Side-chain replacements in a minibinder for a GCN5-related N-acetyltransferase

The target is a bacterial GCN5-related N-acetyltransferase, from a family that transfers acetyl groups from acetyl-CoA. Its site combines aromatic and aliphatic surfaces with several basic residues.

Target sequence: MDTDFINLTPENLSGEHLCCIIRSKKIHPGIEAKRQWLASRLTEGHVFRKLNAKATVFIEYAPLETAWVPIIGDNYYYVYCLWVLGDYKGKGYAKSLMEYCLADAKAKGKSGVCMLGAQKQKAWLSDQSFAKKFGFEVVDTTDTGYELLALSFDGTKPQFSPSVKNQALRAKG

The 74-residue binder meets this site with two helices.

Starting binder sequence: SKNFTPEETKKIIKYIKEEIKLYKPYLDLVIFILDEVNKESKDYKKESLDYIIKILNQVNFHMLYTVDVINELQ

In silico complex, binder last:
């Protein structure tokens, strides 16, 4: 077992830092709302894996079927977030977290892993560059500049729902 | 329209409510991070703003899916 990382569970959820706002001394109700939300989602296959420290170093993913996002695909994990805050960069943490997710996906017989990206935003470009090193490819786009990144284990691919793809037509219709 | 039973509709509505209940706390979290961002170093400021963008994009996609689910109830 990797002793640097832990998974959030229903049993440890109340006692663990959720990797948000670690530099602030203030407690925010939004963090507690996330905790309550996580409590219900962890029972549906949601995974939140974090560094065993008070740090913003984590990956968060779930079965696409329960992820509540407008993406059509079968038997995929959807990655909500993979985040490694400044001082923790360059230590191999992002690689370890992604490797865990990919290994978990393979162990569960998933068709692959997907995540959201963007063509022109700095945050999405940074995420895309890292993901592409693991073999993720852009498999769909929207006319509003979003990209769907996927790594397929069996040759399938997910796609954005038609309503997201054609938002201009939907708005006029 | 879709052929949901009253029991299925009630369950779907419960899920919609659960997702909507998270939107306001997440948006409040974005506002909180924005209030703190000017106190941070340049490197942490950039990372905080990037995190806000990720939160907002995720909320947007969740909301779009919520709209699709509501449309299926009609």
């Amino acid at each position: 077992m990797d002793t640097d990382f832990i998974n959030l569970t229903p049993e440890n959820l109340s006692g663990e830092h959720l990797c948000c706002i670690i530099r602030s001394k203030k407690i925010h109700p939004g963090i507690e709302a996330k905790r309550q939300w996580l409590a219900s989602r962890l029972t549906e296959g949601h995974v939140f894996r974090k560094l065993n420290a008070k740090a913003t170093v984590f990956i968060e993913y779930a079965p696409l079927e329960t992820a509540w996002v407008p993406i059509i695909g079968d038997n995929y994990y959807y990655v909500y977030c993979l985040w490694v805050l400044g001082d923790y960069k360059g230590k191999g943490y992002a690689k370890s977290l992604m490797e865990y997710c990919l290994a978990d996906a393979k162990a569960k017989g998933k068709s692959g892993v997907c995540m959201l990206g963007a063509q022109k935003q700095k945050a999405w470009l940074s995420d895309q560059s890292f993901a592409k090193k693991f073999g993720f490819e852009v498999v769909d786009t929207t006319d509003t500049g979003y990209e769907l990144l996927a790594l397929s284990f069996d040759g399938t691919k997910p796609q954005f729902s038609p309503s997201v793809k054609n938002q201009a037509l939907r708005a006029k219709g | 329209s879709k052929n949901f039973t009253p029991e299925e509709t009630k369950k779907i509505i419960k899920y919609i409510k659960e997702e909507i209940k998270l939107y306001k706390p997440y948006l409040d979290l974005v506002i909180f991070i924005l209030d703190e961002v000017n106190k941070e170093s340049k490197d942490y400021k950039k990372e905080s703003l990037d995190y806000i963008i990720k939160i907002l994009n995720q909320v947007n996609f969740h909301m779009l899916y919520t709209v699709d689910v509501i449309n299926e109830l009609q």

All structures and binding effects described here are predicted by computation, and none has been measured. Each trial modifies the working design, the best variant so far, and is judged against it.

Trial 1. E40D shortens the binder's loop residue Glu40, which forms a salt bridge with target Arg23. The replacement is predicted to be harmless, but is not kept. Asp40 preserves the bridge, suggesting that either length can reach.

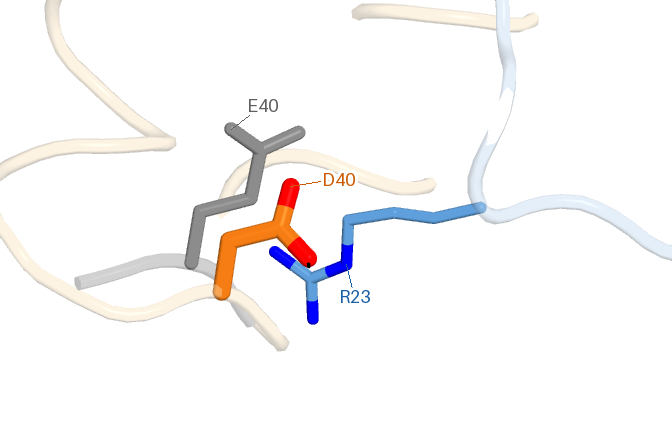
E40D beside target Arg23, with the old side chain gray, the new one orange and the target blue. Dashes in these pictures mark polar contacts in a single prediction; the discussion ignores those that don't recur across predictions.

Trial 2. N57L+Y65W alters the second helix, where Asn57 hydrogen-bonds to target Gln121 and Tyr146, and Tyr65 rests against target Trp68, Val69 and Pro70. The modelled interface deteriorates sharply, and the pair is dropped. No reliable binding arrangement emerges. Leucine cannot make asparagine's side-chain hydrogen bonds and tryptophan may crowd the target loop, but their effects cannot be separated.

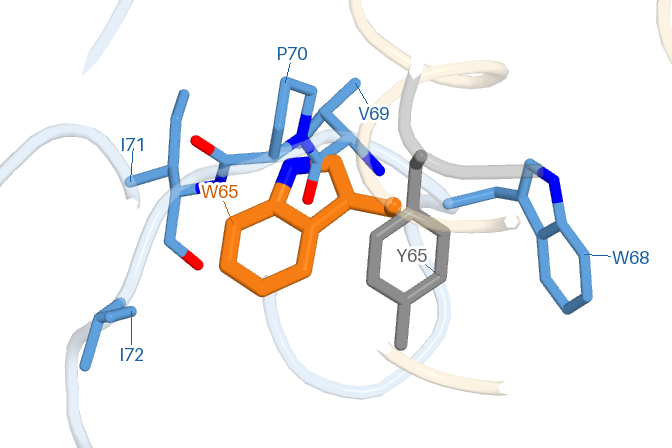
Y65W, overlaid on the working design's pose, near target Trp68, Val69 and Pro70.

Trial 3. E19I replaces a first-helix glutamate that hydrogen-bonds to target Trp37, pairs with target Arg41 and touches target Trp68. It is predicted to be harmful, so Glu19 stays. The variant's placement is uncertain, plausibly because isoleucine cannot supply those polar interactions.

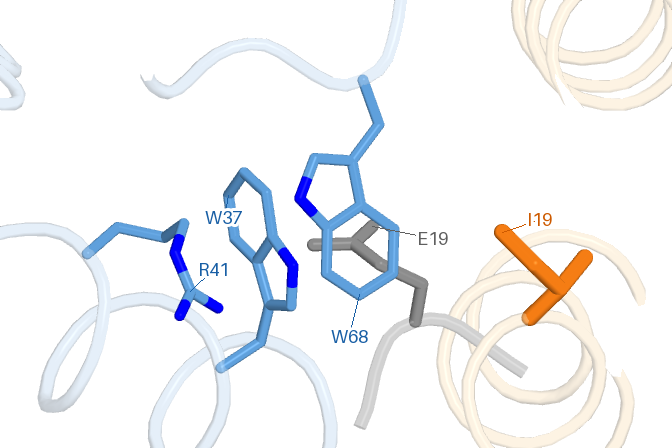
E19I among target Trp37, Arg41 and Trp68.

Trial 4. F61Y+L64Y changes Phe61, nestled among target Pro70, Leu116, Tyr146 and Phe160, and Leu64, which grazes target Gln167. The pair is predicted to be very harmful and is discarded. The binder cannot be placed with confidence. Burying a hydroxyl or adding bulk may be costly, though neither replacement is tested alone.

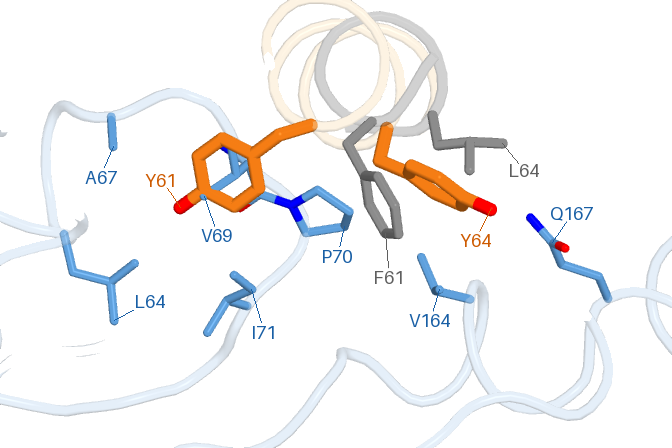
F61Y+L64Y, overlaid on the working design's pose, near target Pro70, Val164 and Gln167.

Trial 5. P25F replaces a first-helix proline lying against target Gly30 and Ala33. The modelled interface improves greatly, and Phe25 enters the working design. Its ring covers target His28, Gly30, Ile31 and Lys34, while binder Gln58 gains a hydrogen bond to target Tyr78. Broader packing probably helps, and removing proline may also steady the helix.

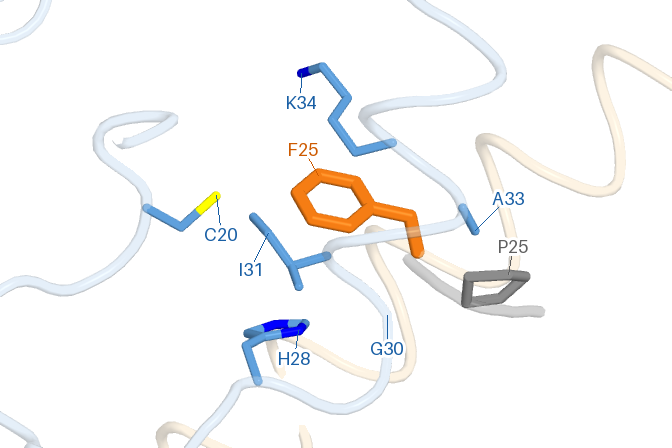
P25F beside target His28, Gly30, Ile31 and Lys34.

Trial 6. F25D+F61M exchanges that new ring, along with Phe61 in the target's hydrophobic pocket. The modelled interface deteriorates, so both phenylalanines stay. Asp25 touches only target Ala33, and Met61 misses target Val69, Ile71 and Phe160. Reduced nonpolar contact at either position could be responsible.

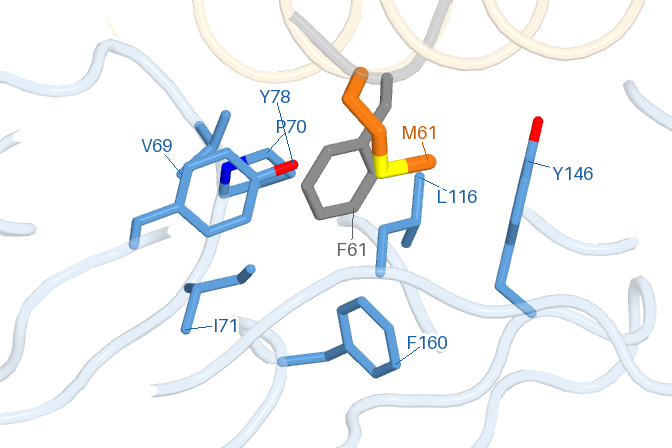
F61M among target Pro70, Leu116, Tyr146 and Phe160.

Trial 7. Y15V shrinks a first-helix residue that leans on target Trp68. The modelled interface holds steady, and Tyr15 remains. Valine still reaches that tryptophan, so a ring seems unnecessary. Binder Glu19 loses its salt bridge to target Arg41 at no apparent cost.

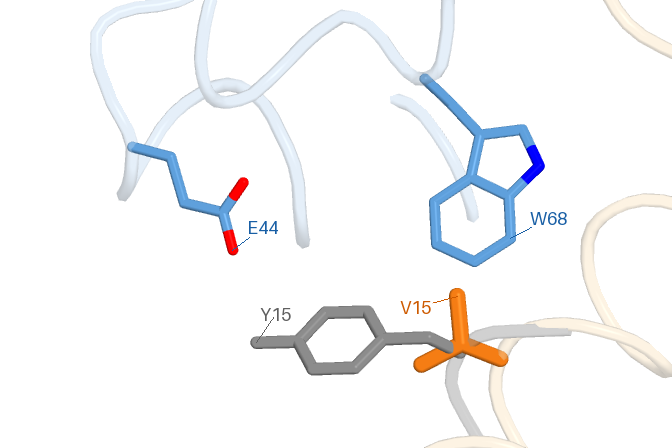
Y15V near target Glu44 and Trp68.

Trial 8. Y51W enlarges the second-helix ring resting on target Trp83. This is predicted to be harmless, and the working design stands. Trp51 additionally reaches target Cys20, Ile21, Thr56 and Leu85; the contacts do not explain why this brings no gain.

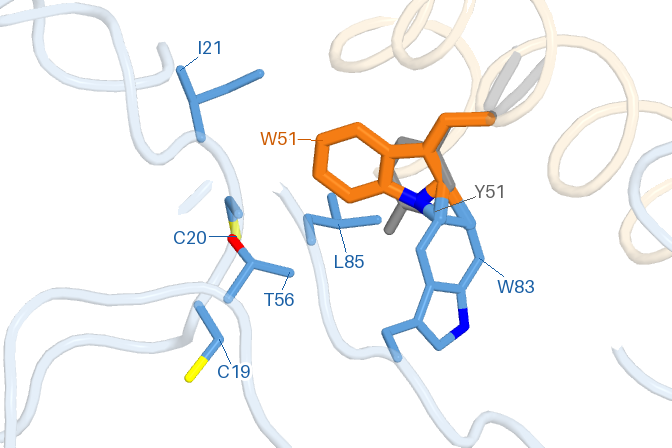
Y51W among target Cys20, Ile21, Trp83 and Leu85.

Trial 9. F61W enlarges the ring in the pocket lined by target Val69, Pro70, Ile71, Leu116, Tyr146 and Phe160. The replacement is predicted to be harmful and is set aside. Trp61 reaches target Val164 but leaves Val69 and Ile71, while binder Gln58 and Asn60 lose hydrogen bonds to the target. The larger ring probably fits less well and disturbs its neighbours.

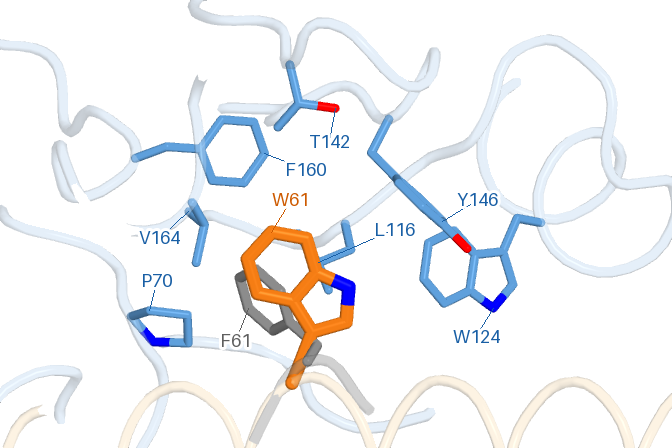
F61W among target Pro70, Leu116, Phe160 and Val164.

Trial 10. E19K+I53L+N57T reverses the charge facing target Arg41 and alters Ile53, against target Ala123, and Asn57, against target Trp124 and Tyr146. The modelled interface deteriorates, and none is kept. Lys19 bonds to the backbone of target Trp68, giving up Trp37 and Arg41, while Leu53 touches target Trp124 and Thr57 target Tyr146. Hydrogen bonds lost by binder Gln58, His62 and Thr66 may contribute, but no single replacement can be blamed.

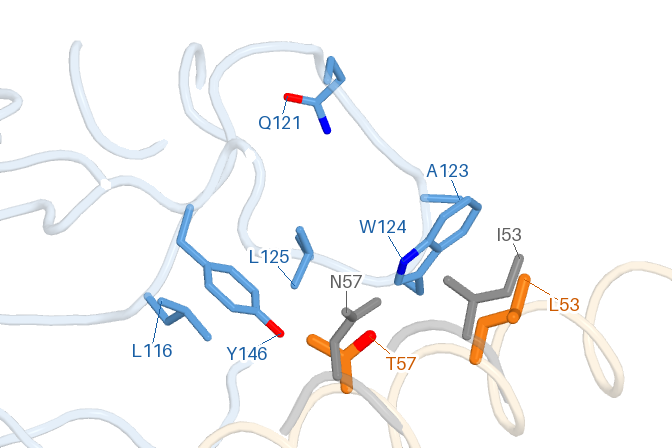
I53L+N57T near target Ala123, Trp124 and Tyr146.

Trial 11. Y26G removes a first-helix side chain that only brushes target Lys34 and Glu60. It is predicted to be severely harmful, so Tyr26 stays. No dependable complex is obtained. Such light contacts hardly explain this; glycine may instead destabilize the helix or leave a gap within the binder.

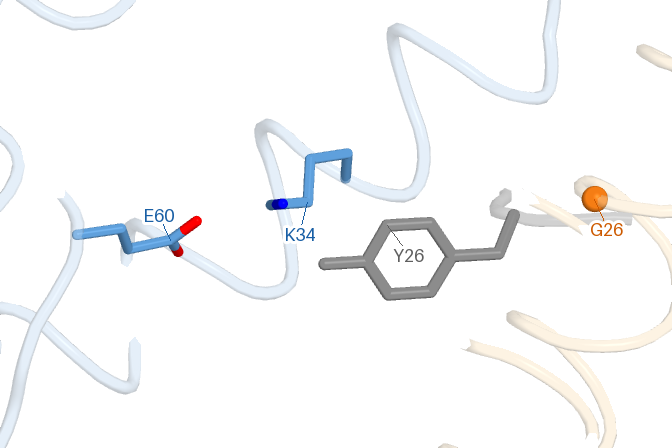
Y26G beside target Lys34 and Glu60.

Trial 12. E40M removes the charge from Glu40, now only just reaching target Arg23. The modelled interface is essentially unchanged, and Glu40 remains. Methionine makes no lasting target contact, suggesting that this loop position contributes little.

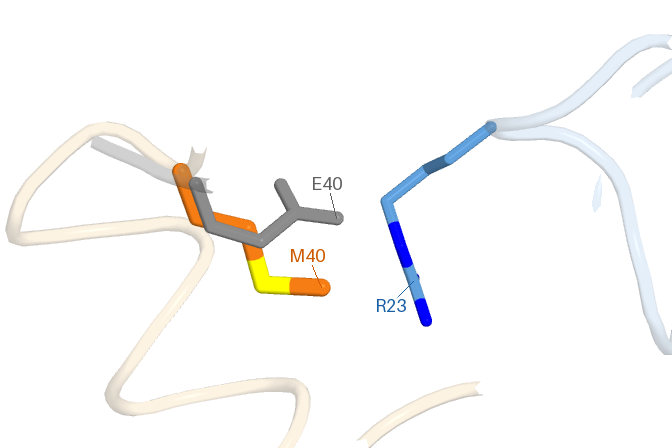
E40M near target Arg23.

Trial 13. E19R+F32H+Y44Q replaces Glu19, bonded to target Trp37 and Arg41; Phe32, against target Ile21, Ser24, Lys26 and His28; and Tyr44, against target Arg23. Together they are predicted to be helpful, and all are carried forward. Arg19 hydrogen-bonds to target Tyr80 and the backbone of target Thr66 and Ala67, despite the nearby positive charge of target Arg41. His32 retains target His28, while Gln44 gains a backbone hydrogen bond and binder Glu47 a salt bridge, both with target Arg23. These polar contacts may outweigh the lost packing, but credit cannot be divided.

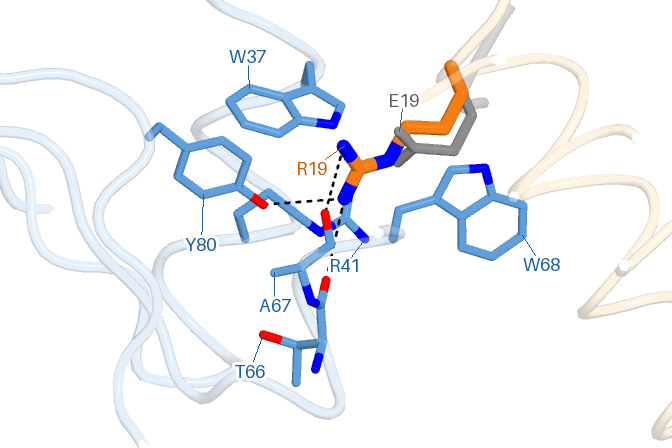
E19R among target Arg41, Thr66, Ala67 and Tyr80.

Trial 14. L64Q puts an amide in place of the second-helix leucine resting on target Val164. The modelled interface deteriorates greatly, and Leu64 is retained. Gln64 merely skims target Val164 and Arg170. Leucine may seal the edge of the hydrophobic pocket, although its modest contact does not fully explain so large an effect.

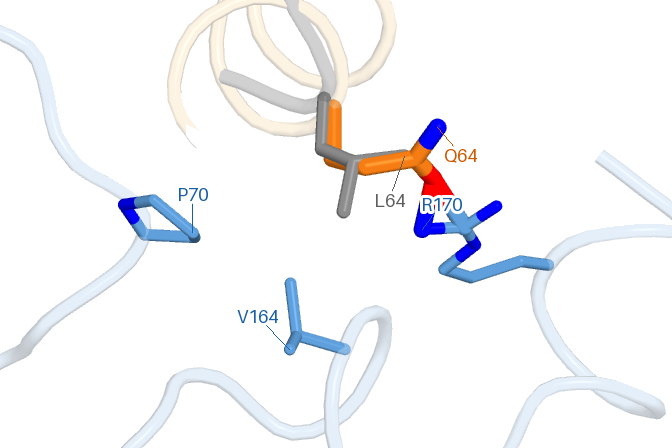
L64Q near target Pro70, Val164 and Arg170.

Trial 15. Y15R+H62Q changes Tyr15, which hydrogen-bonds to target Glu44 and touches Trp68, and His62, which bonds to the backbone of target Trp68 and touches Val69 and Tyr80. The modelled interface improves, and both join the working design. Arg15 forms a salt bridge with target Glu44 and still lies on Trp68, while Gln62 and binder Gln58 contact target Tyr80. The charge pairing or the rearranged packing could account for the gain; neither is isolated.

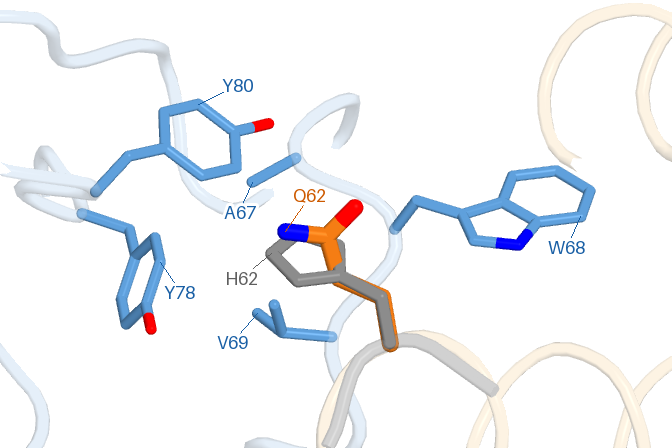
H62Q beside target Trp68, Val69 and Tyr80.

Trial 16. N60Y replaces a second-helix asparagine hydrogen-bonded to target Tyr146. Predicted to be harmless but no better, it is not adopted. Tyr60 lies against the same target ring, so packing may compensate for the lost bond.

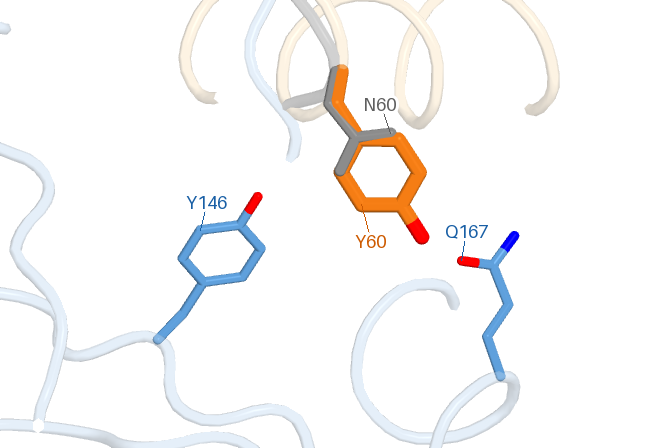
N60Y near target Tyr146 and Gln167.

Trial 17. R19E returns glutamate to a position where arginine now only rests against target Trp37 and Trp68. The replacement is predicted to be helpful and is kept. Glu19 again hydrogen-bonds to target Trp37, and binder Arg15 bonds to the backbone of target Thr66. With binder Arg15 and target Arg41 nearby, an acid probably suits these surroundings better than another positive charge.

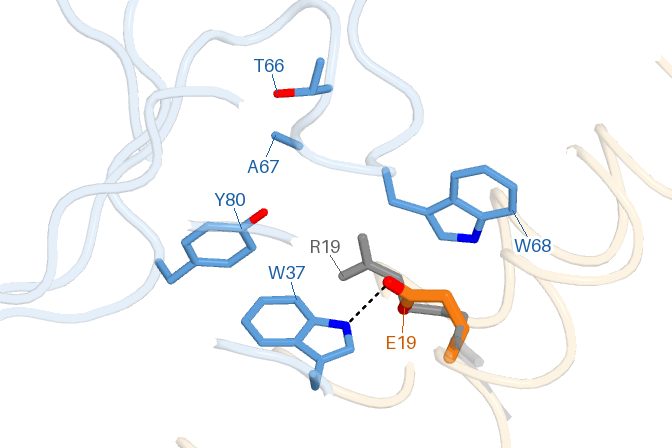
R19E among target Trp37, Thr66 and Trp68.

The best design overall carries Y15R+P25F+F32H+Y44Q+H62Q, and its confidently modelled interface is far better than that of the start.

Final binder sequence: SKNFTPEETKKIIKRIKEEIKLYKFYLDLVIHILDEVNKESKDQKKESLDYIIKILNQVNFQMLYTVDVINELQ

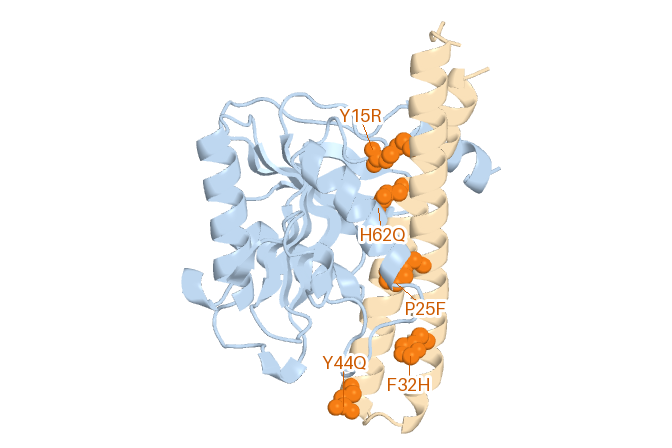
The final complex, with the target pale blue, the binder pale orange and side chains that differ from the start as orange spheres.

On the binder's first helix, the predictions favor phenylalanine at 25, covering the target surface from His28 to Lys34, and glutamate at 19, accepting a hydrogen bond from target Trp37. On the second, they favor phenylalanine at 61 in the hydrophobic pocket and leucine at 64 against target Val164. Both helices surround target Trp68, using binder positions 15, 16, 19, 65, 66 and 69. Polar binder residues complete the interface: Gln44, Glu47 and Ser48 meet target Arg23, while Asn57 and Gln58 bond to target Tyr146 and Tyr78. Binder Arg15, His32, Gln44 and Gln62 are supported only in combination.

The predictions disfavor tryptophan at 61, a polar residue at 64, glycine at 26 and isoleucine at 19, as well as arginine at 19 alongside Arg15. Binder positions 40, 51 and 60 tolerate the replacements tried without benefit, so fit appears to matter more than added contact alone.